Interviewer: A phenylalanine sits amid the binding site on this target, an RNA polymerase alpha subunit C-terminal domain-containing protein from Nitrosomonadales.

The target sequence is MHESIDPFVKLTPRTLRLLHEEGLTTVEKVVEVYRRNELFSIRNFGTKSLREIDTWFPVKPAKSQIALSIINDR

The starting minibinder is MSIENMTVEEFLEMLKSIAREAELLDSPEALRATKNYLRSAVKRYKRVRKERGMPLDEESRRAIANLAMNIYRAILDRIDDDDEEDEDD

How do they meet?

Designer: Every structure and outcome here is a model's prediction, not a measurement. That phenylalanine, target Phe40, lies against binder Val42 on helix 2 and Ala68, Met69 and Tyr72 on helix 3. Nearby, binder Lys46 and Arg61 form salt bridges with target Glu38. Each mutant is compared with the parent, the best design so far.

Interviewer: What does Arg61Leu + Ala65Lys + Glu87Asp do to complex formation?

Designer: It is predicted to be strongly disfavoured, with no reliable binding arrangement. Leucine cannot keep Arg61's salt bridge or its hydrogen bond to target Arg36's backbone. Lysine may also crowd the spot where Ala65 grazes target Phe40. Position 87, in the binder's acidic tail, has no lasting contact to lose.

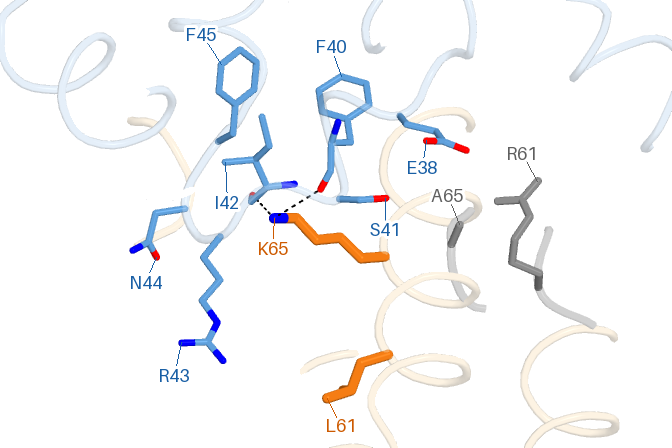
Ala65Lys and Arg61Leu near target Glu38 and Phe40, with old side chains gray, new ones orange and target residues blue. These views use one predicted model apiece and draw its polar contacts as dashes; only those that persist from model to model count as bonds in the text.

Interviewer: How does Arg73Val + Asp80Asn + Glu87Phe affect the interaction?

Designer: The predicted interaction holds about level. On helix 3, position 73 trades its salt bridge with target Asp54 for contact with Phe40 in a different pose, so nonpolar packing may compensate. Asn80 loses a faint touch on target Thr47 and Arg51, and Phe87 stays free.

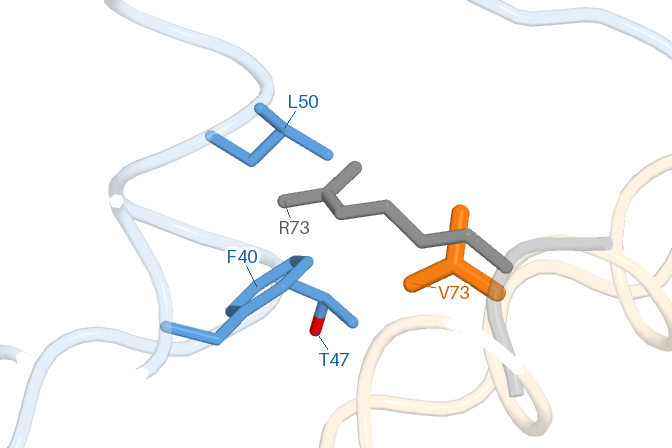
Arg73Val with target Phe40, Thr47 and Leu50, the old binder overlaid on the new pose.

Interviewer: Does binding go down after Ala65Val + Arg73His + Glu84Trp?

Designer: Yes, predicted binding falls. The pose changes: His73 meets target Phe40, Thr47 and Leu50 instead of Asp54, Val65 only brushes Phe40, and the previously free tail position 84 rests on Thr47. Since the last mutant tolerates losing the Asp54 bridge, that loss alone is a poor explanation.

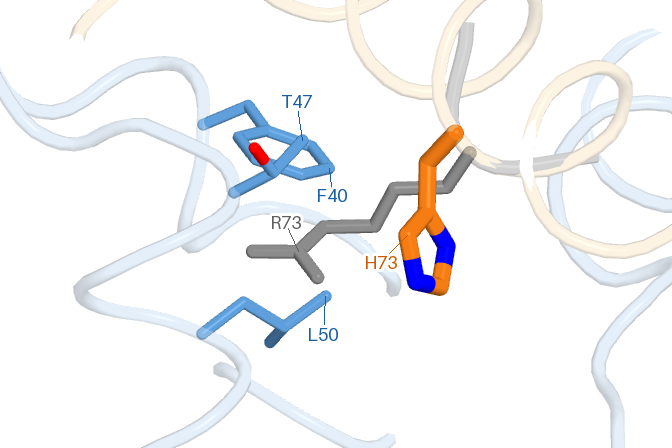
Arg73His with target Phe40, Thr47 and Leu50, the old binder overlaid on the new pose.

Interviewer: Should we expect improvement from Arg39Phe + Arg61Tyr + Tyr72Val?

Designer: No, expect a steep decline, with no dependable pose. Arg39, on helix 2, lies against target Ser41, and replacing it removes a like charge near Arg43. But Tyr61 cannot form the Glu38 salt bridge, and Val72 lacks the ring that covers Phe40 and the hydroxyl that reaches Phe45's backbone. Any of these edits could contribute.

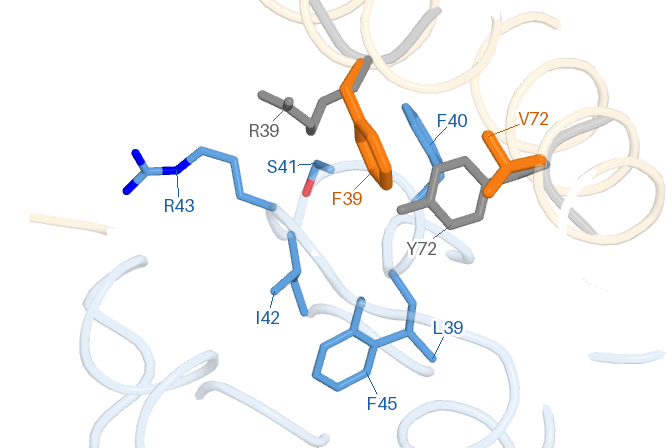
Arg39Phe and Tyr72Val near target Phe40, Ser41 and Phe45, overlaid on the parent's pose.

Interviewer: Is Ser60Asp + Tyr72Leu + Asp83Glu likely to gain or lose affinity?

Designer: It is predicted to lose a great deal, and the model cannot place it convincingly. Neither Ser60 on helix 3 nor Asp83 in the tail holds the target in the parent, so suspicion falls on position 72. Leucine is hydrophobic but offers target Phe40 no flat aromatic face.

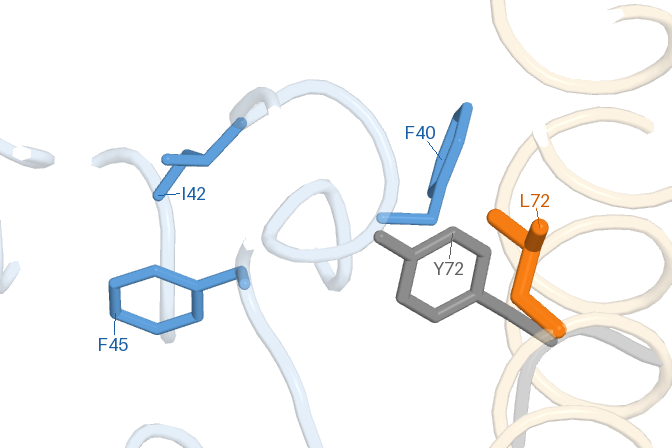
Tyr72Leu near target Phe40, Ile42 and Phe45, overlaid on the parent's pose.

Interviewer: Would Arg61Phe + Leu76Val + Glu87Arg bind any differently from the parent?

Designer: Yes, far more weakly in the prediction, without a settled pose. The Arg61 bridge to target Glu38 is again removed. Leu76, late in helix 3, covers target Gly46, Thr47 and Leu50, which shorter valine may not reach. The tail edit also reverses a charge, so the causes are entangled.

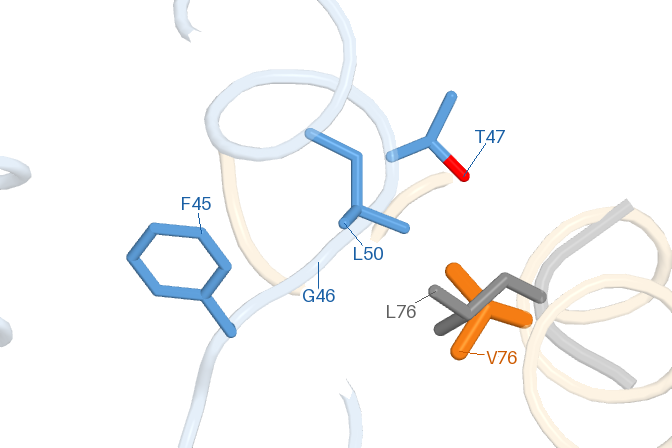
Leu76Val near target Gly46, Thr47 and Leu50, overlaid on the parent's pose.

Interviewer: What happens to complex formation with Arg39Phe + Leu76Ile + Asp80Asn?

Designer: It is predicted to be heavily disfavoured, and no trustworthy pose emerges. Asp80Asn appears earlier in a tolerated mutant, which points toward the others. Phenylalanine may suit the polar surroundings of target Ser41 poorly, and isoleucine, branching close to the backbone, may fit Leu76's spot badly.

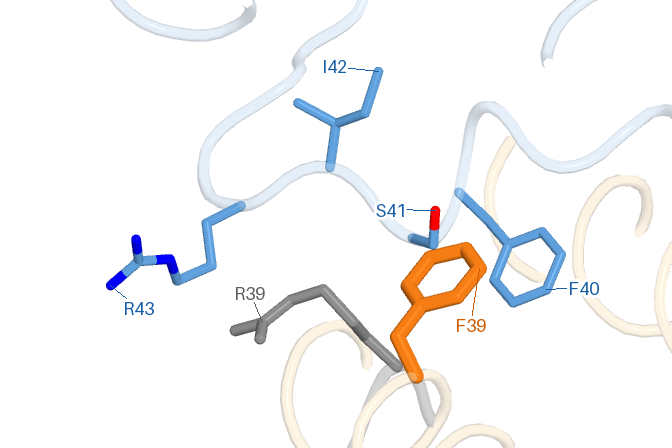
Arg39Phe near target Phe40, Ser41 and Arg43, overlaid on the parent's pose.

Interviewer: What does Glu84Val + Glu87Tyr + Asp89Leu do to the interaction?

Designer: It loosens the predicted interaction greatly. None of these tail positions has a lasting contact in the parent. In a different pose, Val84 skims target Lys48 and Arg51, Tyr87 hydrogen-bonds through its backbone to Thr47, and Leu89 stays free. Those contacts don't explain the drop, though losing negative charge near a basic patch might.

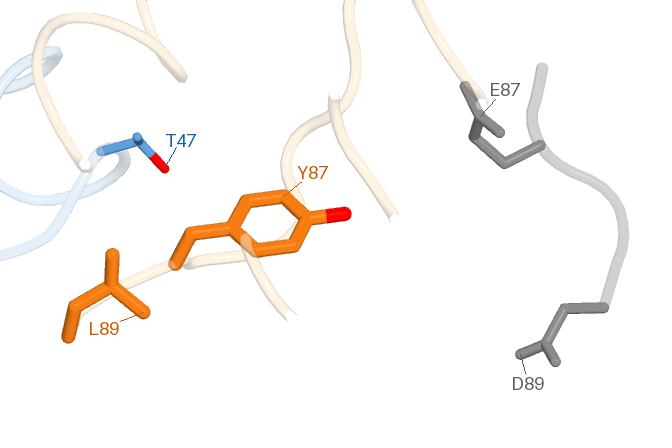
Glu87Tyr and Asp89Leu with target Thr47, the old binder overlaid on the new pose.

Interviewer: Does Lys46Arg + Arg62Gln + Tyr72Phe bring binding down?

Designer: No, predicted binding goes up, and this becomes the parent. Arg46 keeps the bridge to target Glu38. Position 62 on helix 3, previously unengaged, takes over Arg61's hydrogen bond to target Arg36's backbone. Phe72 gives up the hydroxyl's bond but nestles against both Phe40 and Phe45. As the pose shifts, binder Lys16 reaches target Ile70 and binder Asp83 reaches Lys48. No edit can be credited alone.

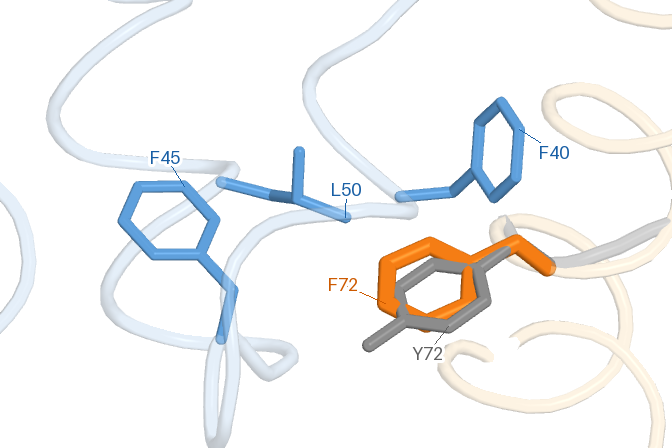
Tyr72Phe with target Phe40, Phe45 and Leu50, the old binder overlaid on the new pose.

Interviewer: Would you expect Arg61Ala + Phe72Met + Asp83Ser to improve the binder?

Designer: No, expect a large decline. Ala61 loses touch with the target, and Met72 keeps Phe40 but loses Phe45. The parent's Asp83 pairs with target Arg14 and hydrogen-bonds to the backbone from Thr47 to Ser49, a natural perch for a carboxylate at a helix start. Ser83 merely grazes Lys48.

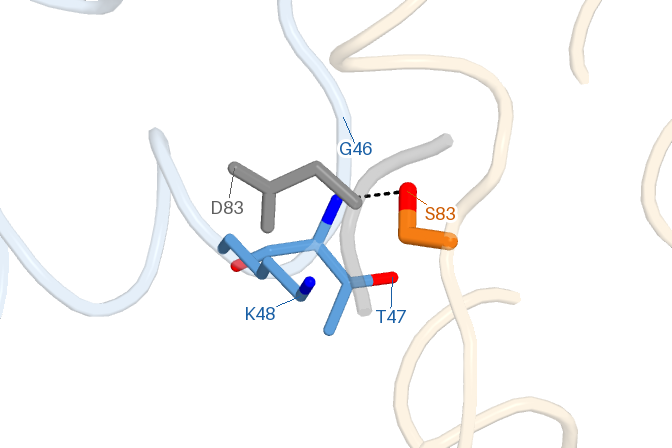
Asp83Ser with target Gly46, Thr47 and Lys48, the old binder overlaid on the new pose.

Interviewer: Is affinity likely to rise or fall with Lys35His + Arg39Lys + Arg73Lys?

Designer: It is predicted to fall sharply. Position 35 on helix 2 only brushes target Phe45 either way. Lys39 trades contact with Ser41 and Arg43 for backbone hydrogen bonds to Phe40 and Ile42. Lys73 loses Asp54 and most contact with Leu50, while binder Lys16 leaves target Ile70. Keeping a charge need not keep its contacts.

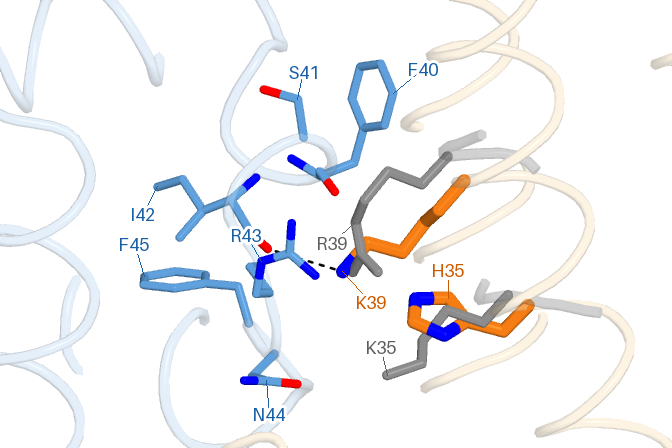
Arg39Lys and Lys35His beside target residues Phe40 through Phe45.

Interviewer: Would Glu58Val + Arg73Lys + Leu76Pro change how strongly it binds?

Designer: No, predicted binding is essentially unchanged. Val58 on helix 3 drops a salt bridge to target Arg36, Lys73 keeps Leu50 without Asp54, and Pro76 leaves the target. The pose shifts, bringing binder Arg39 to target Phe45's backbone and binder Phe72 to Gly46, which may compensate. So Leu76 is not indispensable.

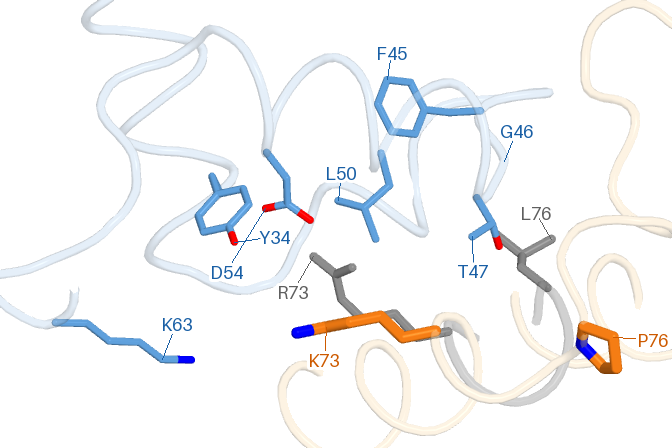
Arg73Lys and Leu76Pro near target Thr47, Leu50 and Asp54.

Interviewer: How does complex formation fare with Glu58Ala + Arg73Lys + Leu76Asn?

Designer: It is predicted to be disfavoured. The same bridges to target Arg36 and Asp54 disappear. Polar Asn76 stays on Gly46 and Thr47 but loses Leu50, which Lys73 hardly reaches. Perhaps the losses tell here because no compensating contacts appear.

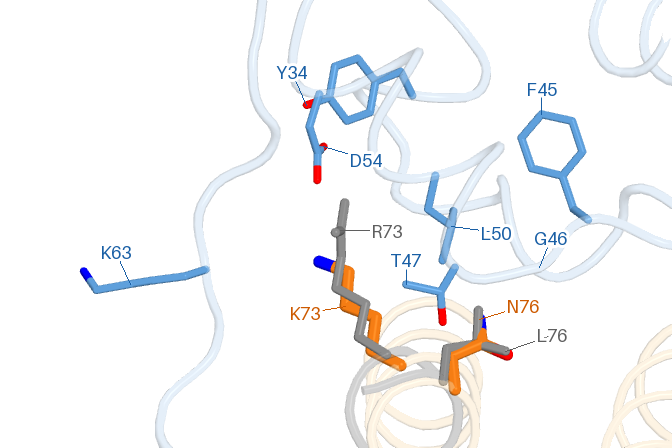
Leu76Asn and Arg73Lys near target Gly46, Thr47 and Leu50.

Interviewer: What effect has Ala19Leu + Ala74Arg + Asp86Glu on the interaction?

Designer: It tightens the predicted interaction greatly, making this the parent. The edited residues' own contacts don't explain it: Leu19 on helix 1 loses alanine's faint touch on target Ile71, Arg74 on helix 3 gains one, and Glu86 stays free. Elsewhere, binder Leu12 meets target Ile70, Lys16 pairs with target Asp73, and Glu59 meets target Ile66, though Asp83 leaves Lys48. The effect may be indirect, through better seating against the target's isoleucine-rich helix.

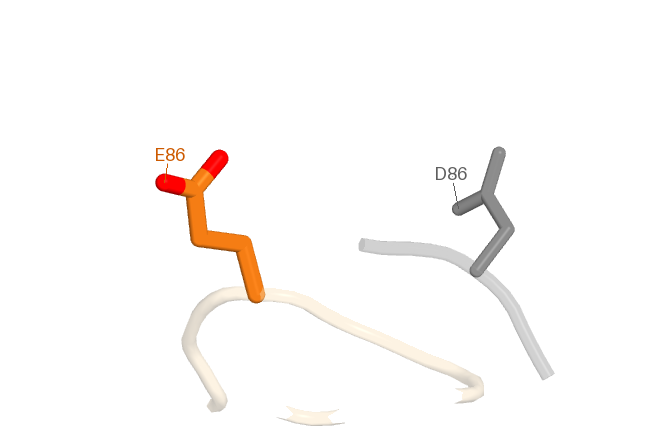
Asp86Glu, the old binder overlaid on the new pose, with no target residue close enough to draw.

Interviewer: Is binding reduced by Asn70Gln + Asp83His + Glu85Asp?

Designer: Yes, predicted binding drops a long way. Gln70 on helix 3 keeps contact with target Ile71, His83 loses Asn44, and the formerly free position 85 reaches Arg14. Binder Leu12, Lys16 and Ala63 lose their respective contacts with target Ile70, Asp73 and Ile66, which may matter more.

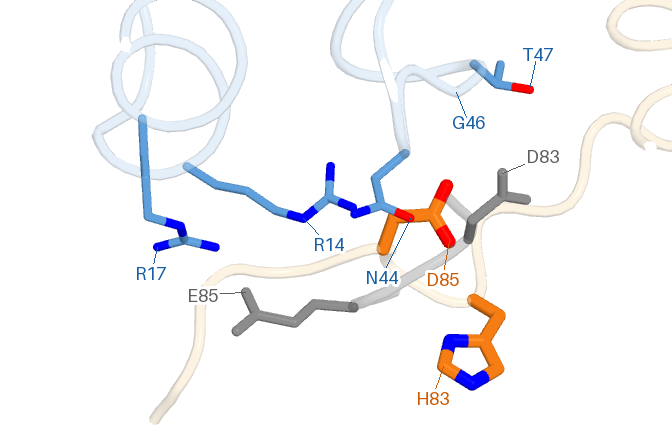
Glu85Asp and Asp83His near target Arg14, Asn44 and Thr47.

Interviewer: Can we expect improvement from Arg73Leu + Glu85Asp + Asp88Glu?

Designer: No, expect a decline. Leu73 cannot pair with target Asp54 and hardly touches Leu50. In the tail, Asp85 stays free and Glu88 newly grazes Asn44. The shifted pose adds contacts with target Arg43 and Phe45 but pulls binder Leu12 and Lys16 off Ile70 and Asp73, a plausible cost.

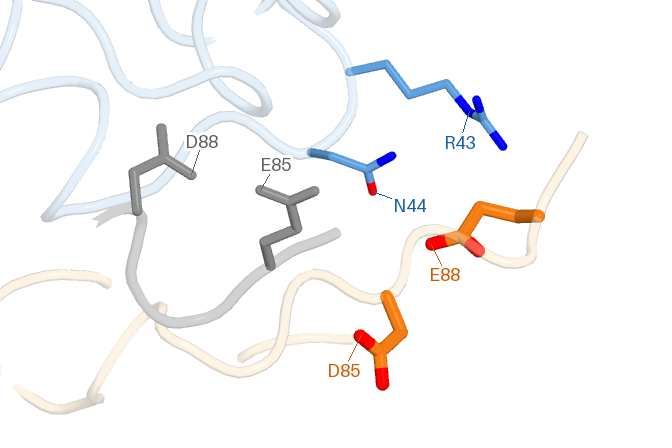
Asp88Glu and Glu85Asp with target Arg43 and Asn44, the old binder overlaid on the new pose.

Interviewer: Which design is best overall?

Designer: The one carrying Lys46Arg + Arg62Gln + Tyr72Phe and Ala19Leu + Ala74Arg + Asp86Glu. It is predicted to bind far better than the start, with a confidently modelled interface.

Its sequence is MSIENMTVEEFLEMLKSILREAELLDSPEALRATKNYLRSAVKRYRRVRKERGMPLDEESRQAIANLAMNIFRRILDRIDDDDEEEEDD

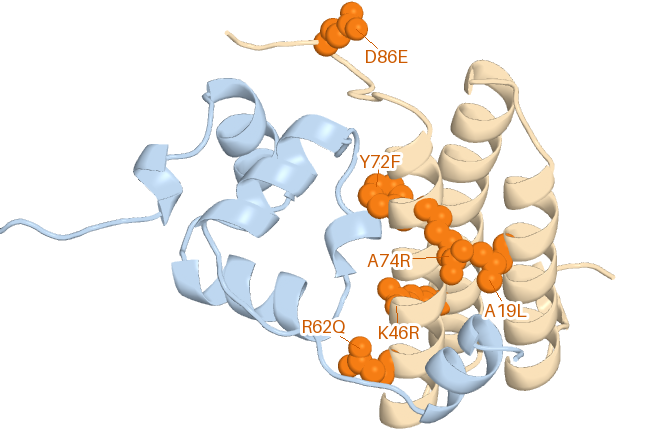
The final complex, target pale blue and binder pale orange, with side chains that differ from the start as orange spheres.

Interviewer: What does this target want from a binder?

Designer: The predictions favour a nonpolar centre around target Phe40, made of binder Val42, Ala68, Met69 and an aromatic ring at 72. Around it, they favour positive side chains at 46 and 61 facing target Glu38, and amides at 62 and 66 hydrogen-bonding to Arg36 and Asn37. The best design also covers target Ile66, Ile70 and Ile71, using binder Leu12, Lys16 and helix 3, and brings an acidic tail to Thr47 and Lys48. Binder Arg73 and Leu76 serve the patch around target Leu50, though some replacements are tolerated when the pose adjusts.

Edits always come in groups, so the warnings are inferences. The predictions discourage removing the ring at 72, replacing Arg61 or Arg39, swapping several tail acids for hydrophobic residues, and anything that pulls helix 1 away from target Ile70.